A binder for this site on a DUF4268 domain-containing protein has to cover greasy side chains while accommodating the charges around them. The target's helices present Leu95, Ile99, Trp127, Leu128, Met131 and Val132 among polar residues such as His92, Thr100 and Ser103. Phe67 sits on a strand, and Asp66, Glu93, Glu120 and Glu135 add negative charge.

Target sequence: MSAKQEPPKKGKSLAKLEPVDLRAYWEIEDRDFTPWLAQEENLNELARAIGLDSLELVGIEQAVGDFRADIVASDADDNVVVIENQLEQTDHEHLGKLITYASARKATIVVWISRDLGNEHRQALDWLNHMVRGEVGFFGLEIELWKIGDSDAAPKFNVVVQPTDFEFPTTRISSRSRSSAGKVDHP

Starting binder, a 69-residue minibinder: DEKEELRKLIKKYMALIRENIKDPETRKELRKLKADVEAFRKEIANTGNKVLKELAAVLYERIKKILSQ

Structure prediction before any mutation:
């Protein structure tokens, strides 16, 4: 701590978080980030960030109906969780994938993890959460890397969009719930 | 209004995607939905609601991509 002039009290000092470029650790998303996230410890960090007790991996590049998601997991109640990764600014195409995945597998929870969740896409996810309330919850997250001095980098999941009044929907096999959702309020 | 119209289009999409999207009847319904979304996009083209336009565009392009496969 030679750079520290005077600690605030009793010789103690507070370290500073320094941002780390994501590319320093995850150069290629599907080679580096997605397998890293799929590891048990890292999936459970994601679970904690979005308020779930746990996440269990079902598969990487997992078929979801006729489509393929980056990660499919299940929560403690066996709800299907679909995770789409985009270590860049969000875009139009990935937003379309999220809507499709939510439909094709009856995912209870859809998670979009990006470097930078654009303002219009945040608003779009909020709007989707309103429109499909009770069926699917959409989470928008930004992933950051931080270090202290010469430490290893530590990942941080920042939730920037979450469902309003988040509740687990009824099971996706419930045709009764689907009928009710189909009759949900027109303006 | 326009928000409720988009909601209906998205809910129809979600229902069709749960079917077998290779089935000819499902694809026929997707073609109808694509036309409805296209008409909706023209209806809202002059509004100032960027989120509404973005979601409608996203929906249109997804349907188009599915039908091309």
């Amino acid at each position: 701590m030679s750079a520290k002039q005077e600690p605030p009290k009793k010789g103690k000092s507070l370290a500073k978080l320094e941002p780390v470029d994501l590319r320093a650790y995850w150069e290629i998303e599907d080679r580096d980030f997605t397998p890293w996230l799929a590891q048990e410890e890292n999936l459970n960090e994601l679970a904690r960030a979005i308020g779930l007790d746990s996440l269990e991996l079902v598969g990487i590049e997992q078929a979801v109906g006729d489509f393929r998601a980056d990660i499919v997991a299940s929560d403690a109640d066996d709800n299907v969780v679909v995770i789409e990764n985009q270590l860049e600014q969000t875009d139009h195409e990935h937003l379309g994938k999220l809507i499709t995945y939510a439909s094709a597998r009856k995912a209870t929870i859809v998670v979009w993890i990006s470097r930078d969740l654009g303002n219009e896409h945040r608003q779009a996810l909020d709007w989707l959460n309103h429109m499909v309330r009770g069926e699917v919850g959409f989470f928008g997250l930004e992933i950051e890397l931080w270090k202290i001095g010469d430490s290893d980098a530590a990942p941080k999941f920042n939730v920037v969009v979450q469902p309003t009044d988040f509740e687990f929907p009824t099971t996706r096999i419930s045709s009764r719930s689907r009928s009710s959702a189909g009759k949900v309020d027109h303006p | 209004d326009e928000k409720e119209e988009l909601r209906k289009l998205i809910k129809k999409y979600m229902a069709l995607i749960r079917e077998n999207i290779k089935d000819p009847e499902t694809r026929k319904e997707l073609r109808k939905l694509k036309a409805d979304v296209e008409a909706f996009r023209k209806e809202i083209a002059n509004t100032g609601n960027k989120v509404l336009k973005e979601l409608a565009a996203v929906l249109y392009e997804r349907i188009k991509k599915i039908l091309s496969q």

The binder meets the target mainly through helices 1 and 3. All structures and outcomes here are computed, with no binding measurements behind them. Each variant is built on the baseline, the best design so far, and compared with it. Mutations always refer to the binder.

Would the K11Y variant hurt the binder's grip on the target?

Result: Yes, it is predicted to weaken binding, so the baseline stays. Lys11 in helix 1 forms a salt bridge with the target's Glu135. Tyrosine trades this for a hydrogen bond to the backbone of target Met131, and the binder's Arg62 loses its hydrogen bond to target Thr100. The rigid ring may fit poorly here.

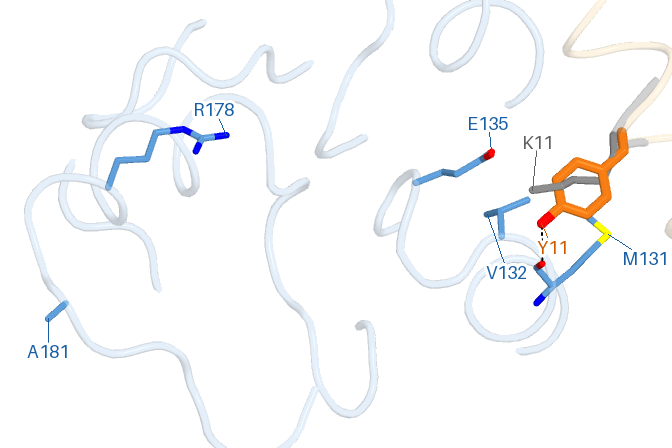
K11Y near target Met131 and Glu135, with the old side chain gray, the new one orange and target residues blue. Here and below, any dashes link polar atoms that lie close in one sampled model; the text follows the consensus of the predictions, so the two can differ.

Is R62E tolerated without loss of affinity?

Result: Yes, and predicted affinity even improves, making this the baseline. In helix 3, arginine and glutamate both rest against the target's Gly96 and hydrogen-bond to its Thr100, while the binder's Arg18 loses a backbone hydrogen bond. These contacts do not explain the gain, though a negative charge may sit better near the target's Lys97.

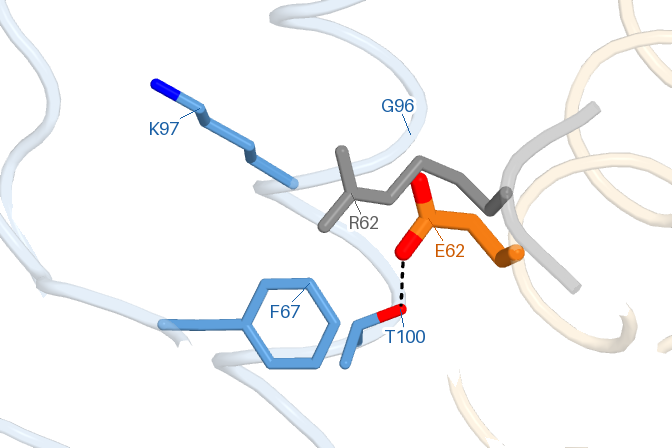
R62E with target Gly96, Lys97 and Thr100.

Is the pair A57L and E62L favourable or unfavourable for binding?

Result: Strongly unfavourable in the prediction, and neither is kept. In helix 3, Ala57 grazes the target's His92, whereas Leu57 finds no lasting contact. Leu62 lies against target Phe67, Gly96 and Ile99 but cannot hydrogen-bond to Thr100. The binder's Glu54 also loses its bond to His92. Lost polar contacts may outweigh the added packing, but neither mutation can be blamed alone.

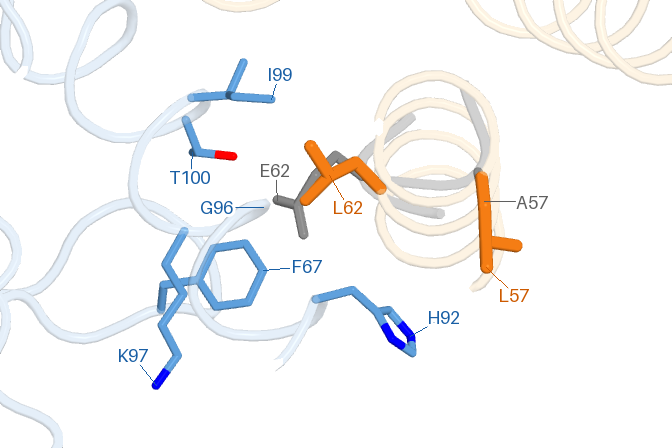
A57L and E62L with target Phe67, His92, Gly96, Ile99 and Thr100.

Is it correct to say that the V51I variant outperforms the baseline?

Result: No, predicted binding is on par, and valine stays. Val51 in helix 3 sits against the target's Gln123, Ala124 and Trp127, and isoleucine also reaches Glu120. Meanwhile the binder's Leu6 and Arg18 lose contact with target Trp127 and Ser103, respectively, perhaps cancelling any benefit.

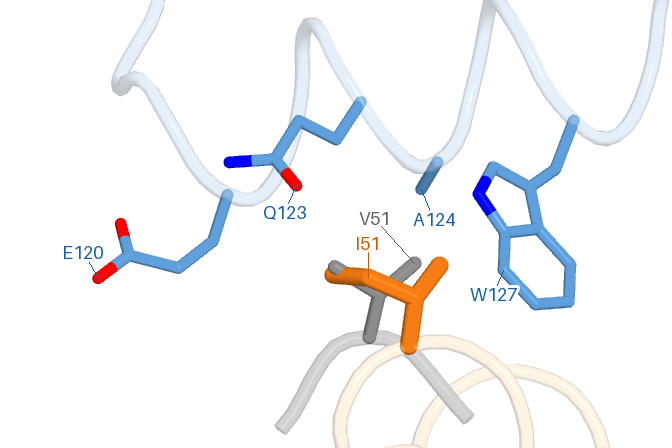
V51I with target Glu120, Gln123, Ala124 and Trp127.

Is the variant with R18H and V51I worse at binding than the baseline?

Result: Yes, it is predicted to be worse and is set aside. Arg18 in helix 1 lies along the target's Ser103 and Lys106, which the shorter histidine only brushes. Ile51 makes the same contacts as before. Since V51I alone looks neutral, the loss probably comes from giving up arginine's reach.

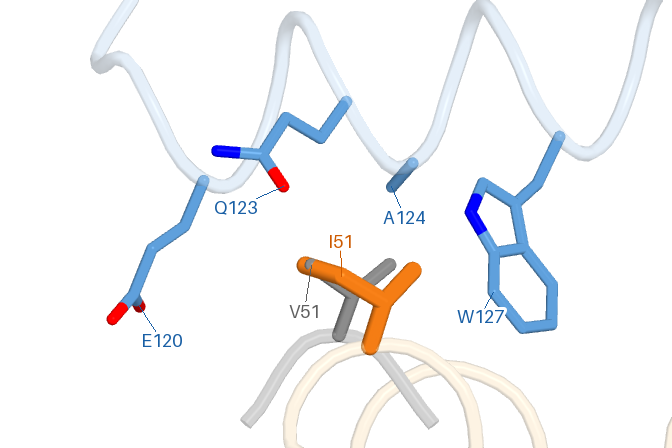
The V51I mutation of this pair, with target Glu120, Gln123, Ala124 and Trp127.

Suppose someone swapped in E4M and E54T. Would that be an upgrade for binding?

Result: Yes, a predicted upgrade, and both enter the baseline. Position 4 in helix 1 has no persistent target contact either way. Glu54 in helix 3 hydrogen-bonds to the target's His92 and His121, but in the starting model it also lies near the like charge of Glu120. Threonine touches His92 and hydrogen-bonds to Glu120 instead. Relief of repulsion is a plausible cause, although neither mutation is tested alone.

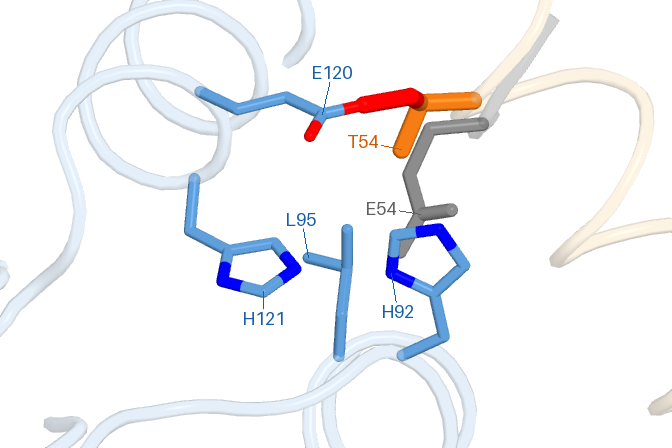
The E54T mutation of this pair, with target His92, Glu120 and His121.

Would N49I together with L52I hurt the binder's grip?

Result: No, predicted binding holds steady, and the baseline is unchanged. Position 49 in a loop and position 52 in helix 3 both touch the target's Trp127 before and after, so the greasier loop residue gains no new partner. A salt bridge from binder Lys22 to target Asp66 disappears with no evident net cost.

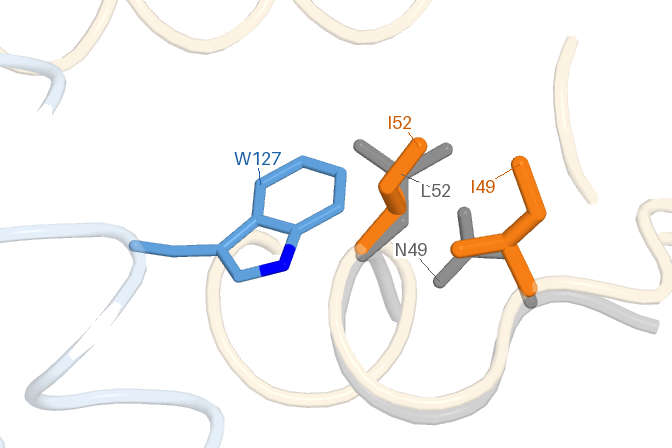
N49I and L52I beside target Trp127.

Is I17L tolerated without loss of affinity?

Result: Yes, predicted affinity is about the same, so isoleucine remains. Ile17 in helix 1 contacts the target's Ser103 and Ala104, while leucine keeps only Ser103. This spot seems to accept either shape of aliphatic side chain.

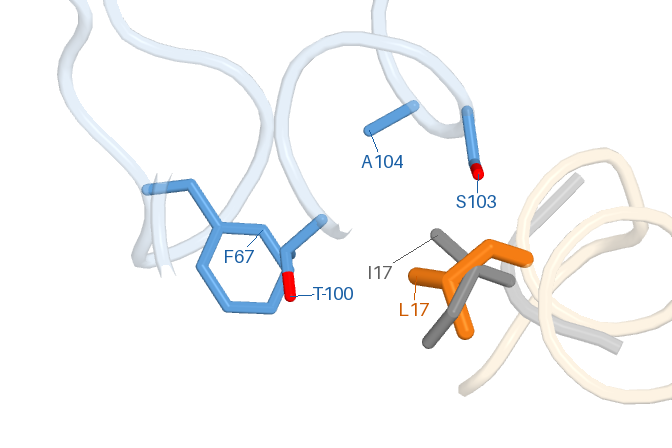
I17L with target Phe67, Thr100, Ser103 and Ala104.

Is L55I favourable or unfavourable for binding?

Result: Unfavourable, by prediction, and leucine stays. Leu55 in helix 3 nestles against the target's Ala124, Trp127 and Leu128. Isoleucine, which branches closer to the backbone, misses Leu128. The binder's Lys3, Leu6 and Ile10 also lose contacts on this patch, suggesting that leucine's shape helps seat both helices.

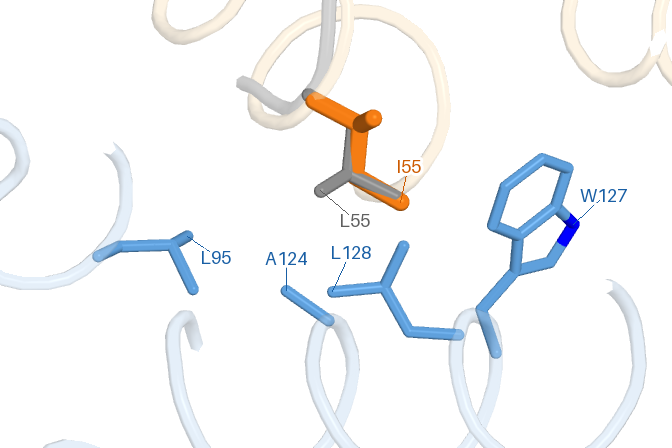
L55I with target Ala124, Trp127 and Leu128.

Is it correct to say that the K65V variant outperforms the baseline?

Result: No, it is predicted to underperform and is dropped. Lys65 in helix 3 only skims the target's Glu93 in the baseline, and valine holds no contact. Binder Arg18 regains its backbone hydrogen bond, but Leu6, Ile10 and Asn49 lose hydrophobic-patch contacts. Lysine's charge may help even without a tight salt bridge, and valine is also a poorer helix former.

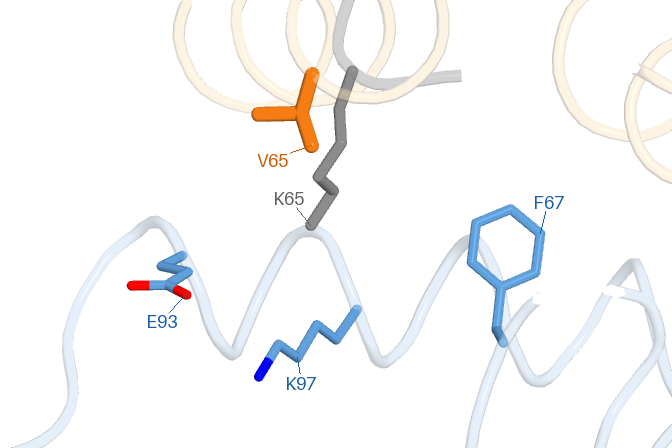
K65V with target Phe67, Glu93 and Lys97.

Is the T54W variant worse at binding than the baseline?

Result: Yes, far worse in the prediction, so threonine is retained. Thr54 touches the target's His92 and hydrogen-bonds to its Glu120, while tryptophan keeps only His92. Binder Arg18 picks up target Lys106, but Leu6, Ile10 and Val51 each lose a contact. The large ring probably pushes the binder out of position.

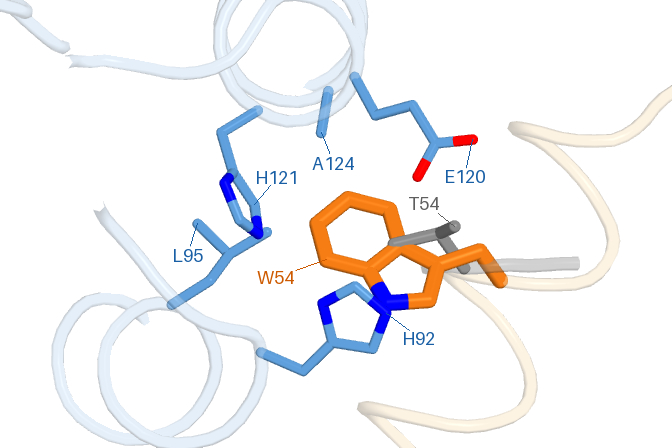
T54W with target His92, Leu95, Glu120 and Ala124.

Suppose someone swapped in K11L. Would that be an upgrade?

Result: No, the prediction is more of a wash, and lysine stays. Leucine gives up the salt bridge to the target's Glu135 and leans on its Val132, which the binder's Met14 stops touching. The salt bridge thus looks replaceable, so its loss alone probably does not explain the K11Y outcome.

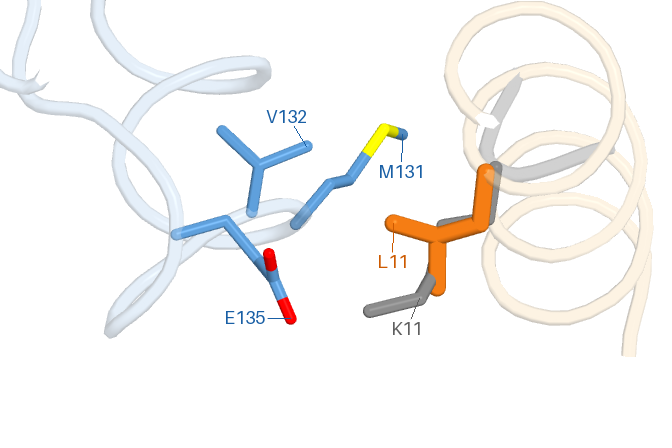
K11L with target Met131, Val132 and Glu135.

Would the K65W variant hurt the binder's grip?

Result: Yes, it is expected to weaken binding and is not kept. Tryptophan exchanges lysine's glancing contact with the target's Glu93 for packing against its Phe67. Valine and tryptophan differ greatly in size yet both fare worse, which suggests that the positive charge is useful near this acidic residue.

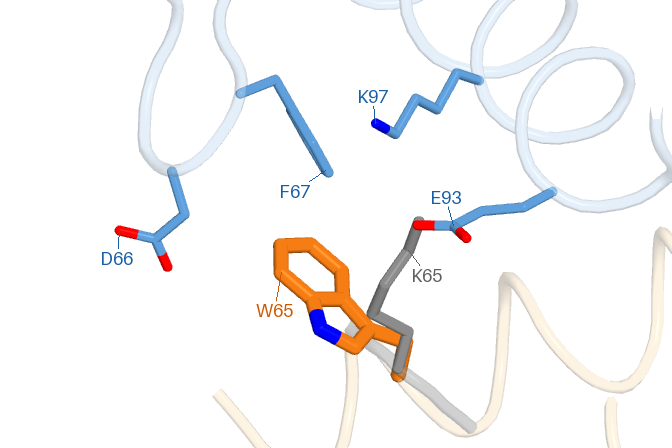
K65W with target Asp66, Phe67, Glu93 and Lys97.

Is T54H tolerated without loss of affinity?

Result: No, predicted affinity falls sharply, and the baseline stands. Histidine keeps threonine's contacts with the target's His92 and Glu120, including the hydrogen bond, and adds Leu95. The contacts alone do not account for the drop. As with tryptophan, a rigid ring may be hard to accommodate.

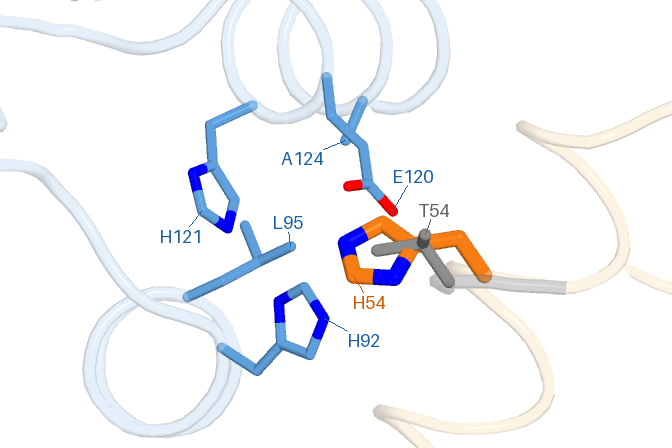
T54H with target His92, Leu95 and Glu120.

Is T54I favourable or unfavourable for binding?

Result: Neither; it looks neutral in the prediction, and threonine remains. Isoleucine still touches the target's His92 and Glu120 but cannot form the hydrogen bond. Both residues branch at the first side-chain carbon, so a compact, uncharged shape appears to matter more than that bond.

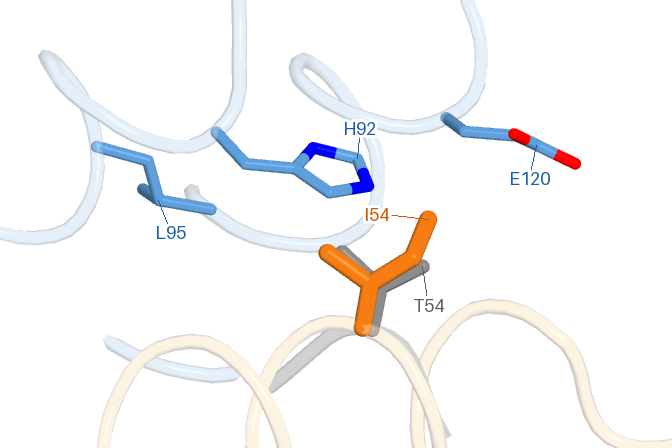
T54I with target His92, Leu95 and Glu120.

Is it correct to say that the M14W variant outperforms the baseline?

Result: Yes, it is predicted to bind better and becomes the baseline. Met14 in helix 1 contacts the target's Ser103 and Val132. Tryptophan keeps both, adds Ala102 and hydrogen-bonds to the backbone of Ile99. Nearby, binder Ile10 shifts from target Leu128 to Trp127, Ile17 gains Thr100 and Arg18 bonds to the Ser103 backbone, while Lys3 and Leu6 each lose a contact. The indole ring probably fills available space while its NH finds a polar partner.

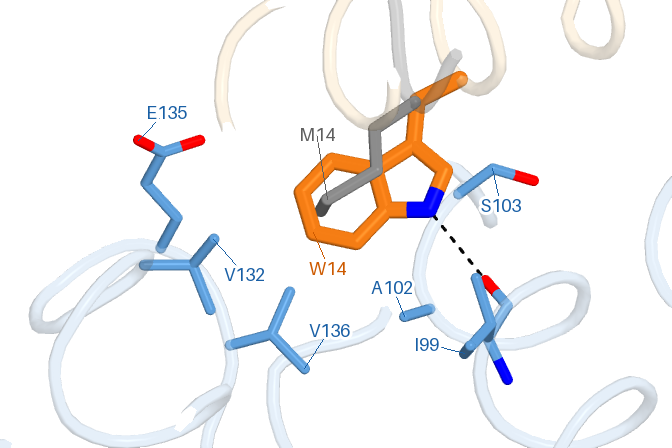
M14W with target Ile99, Ala102, Ser103 and Val132.

Is the W14I variant worse at binding than the baseline?

Result: Yes, it is predicted to be much worse, so tryptophan stays. Isoleucine loses the hydrogen bond to the target's Ile99 and the contact with Ala102, and hardly reaches Ser103 or Val132. The binder's Ile17 also lets go of target Thr100. Hydrophobicity alone seems insufficient at a position that needs reach.

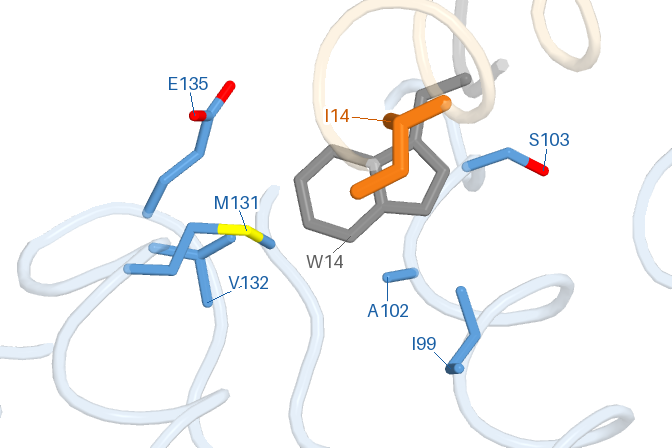
W14I with target Ile99, Ala102, Ser103 and Val132.

The best design overall carries E4M, M14W, E54T and R62E. It is predicted to bind far better than the starting design, and its interface is modelled with confidence.

Final binder: DEKMELRKLIKKYWALIRENIKDPETRKELRKLKADVEAFRKEIANTGNKVLKTLAAVLYEEIKKILSQ

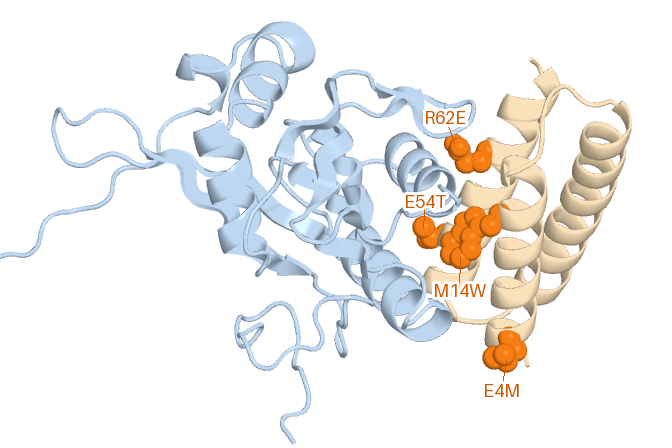
The final complex, with the target pale blue, the binder pale orange and side chains that differ from the start as orange spheres.

On helix 1, the predictions favor tryptophan at binder position 14, where it packs between the target's Ser103 and Val132 and bonds to the Ile99 backbone. They also favor the long arginine at 18. Position 17 accepts isoleucine or leucine, and position 11 lysine or leucine. Though never varied, binder Leu6 and Ile10 cover target Trp127, Arg7 engages Met131 and Glu135, and Tyr13 bonds to Thr100.

On helix 3, the predictions favor leucine at binder position 55 against the target's Ala124, Trp127 and Leu128, supported by aliphatic residues at 51, 52 and 58. Position 54 suits a compact, uncharged threonine or isoleucine beside target His92 and Glu120. Glutamate is preferred at 62, bonded to target Thr100, and lysine at 65, near target Glu93.

The predictions argue against rings at 54, tyrosine at 11, isoleucine at 14 or 55, the leucine pair at 57 and 62, hydrophobic replacements at 65, and probably histidine at 18. Extra contacts are no guarantee of a predicted gain, since a side chain also has to suit the shape and charge of its surroundings.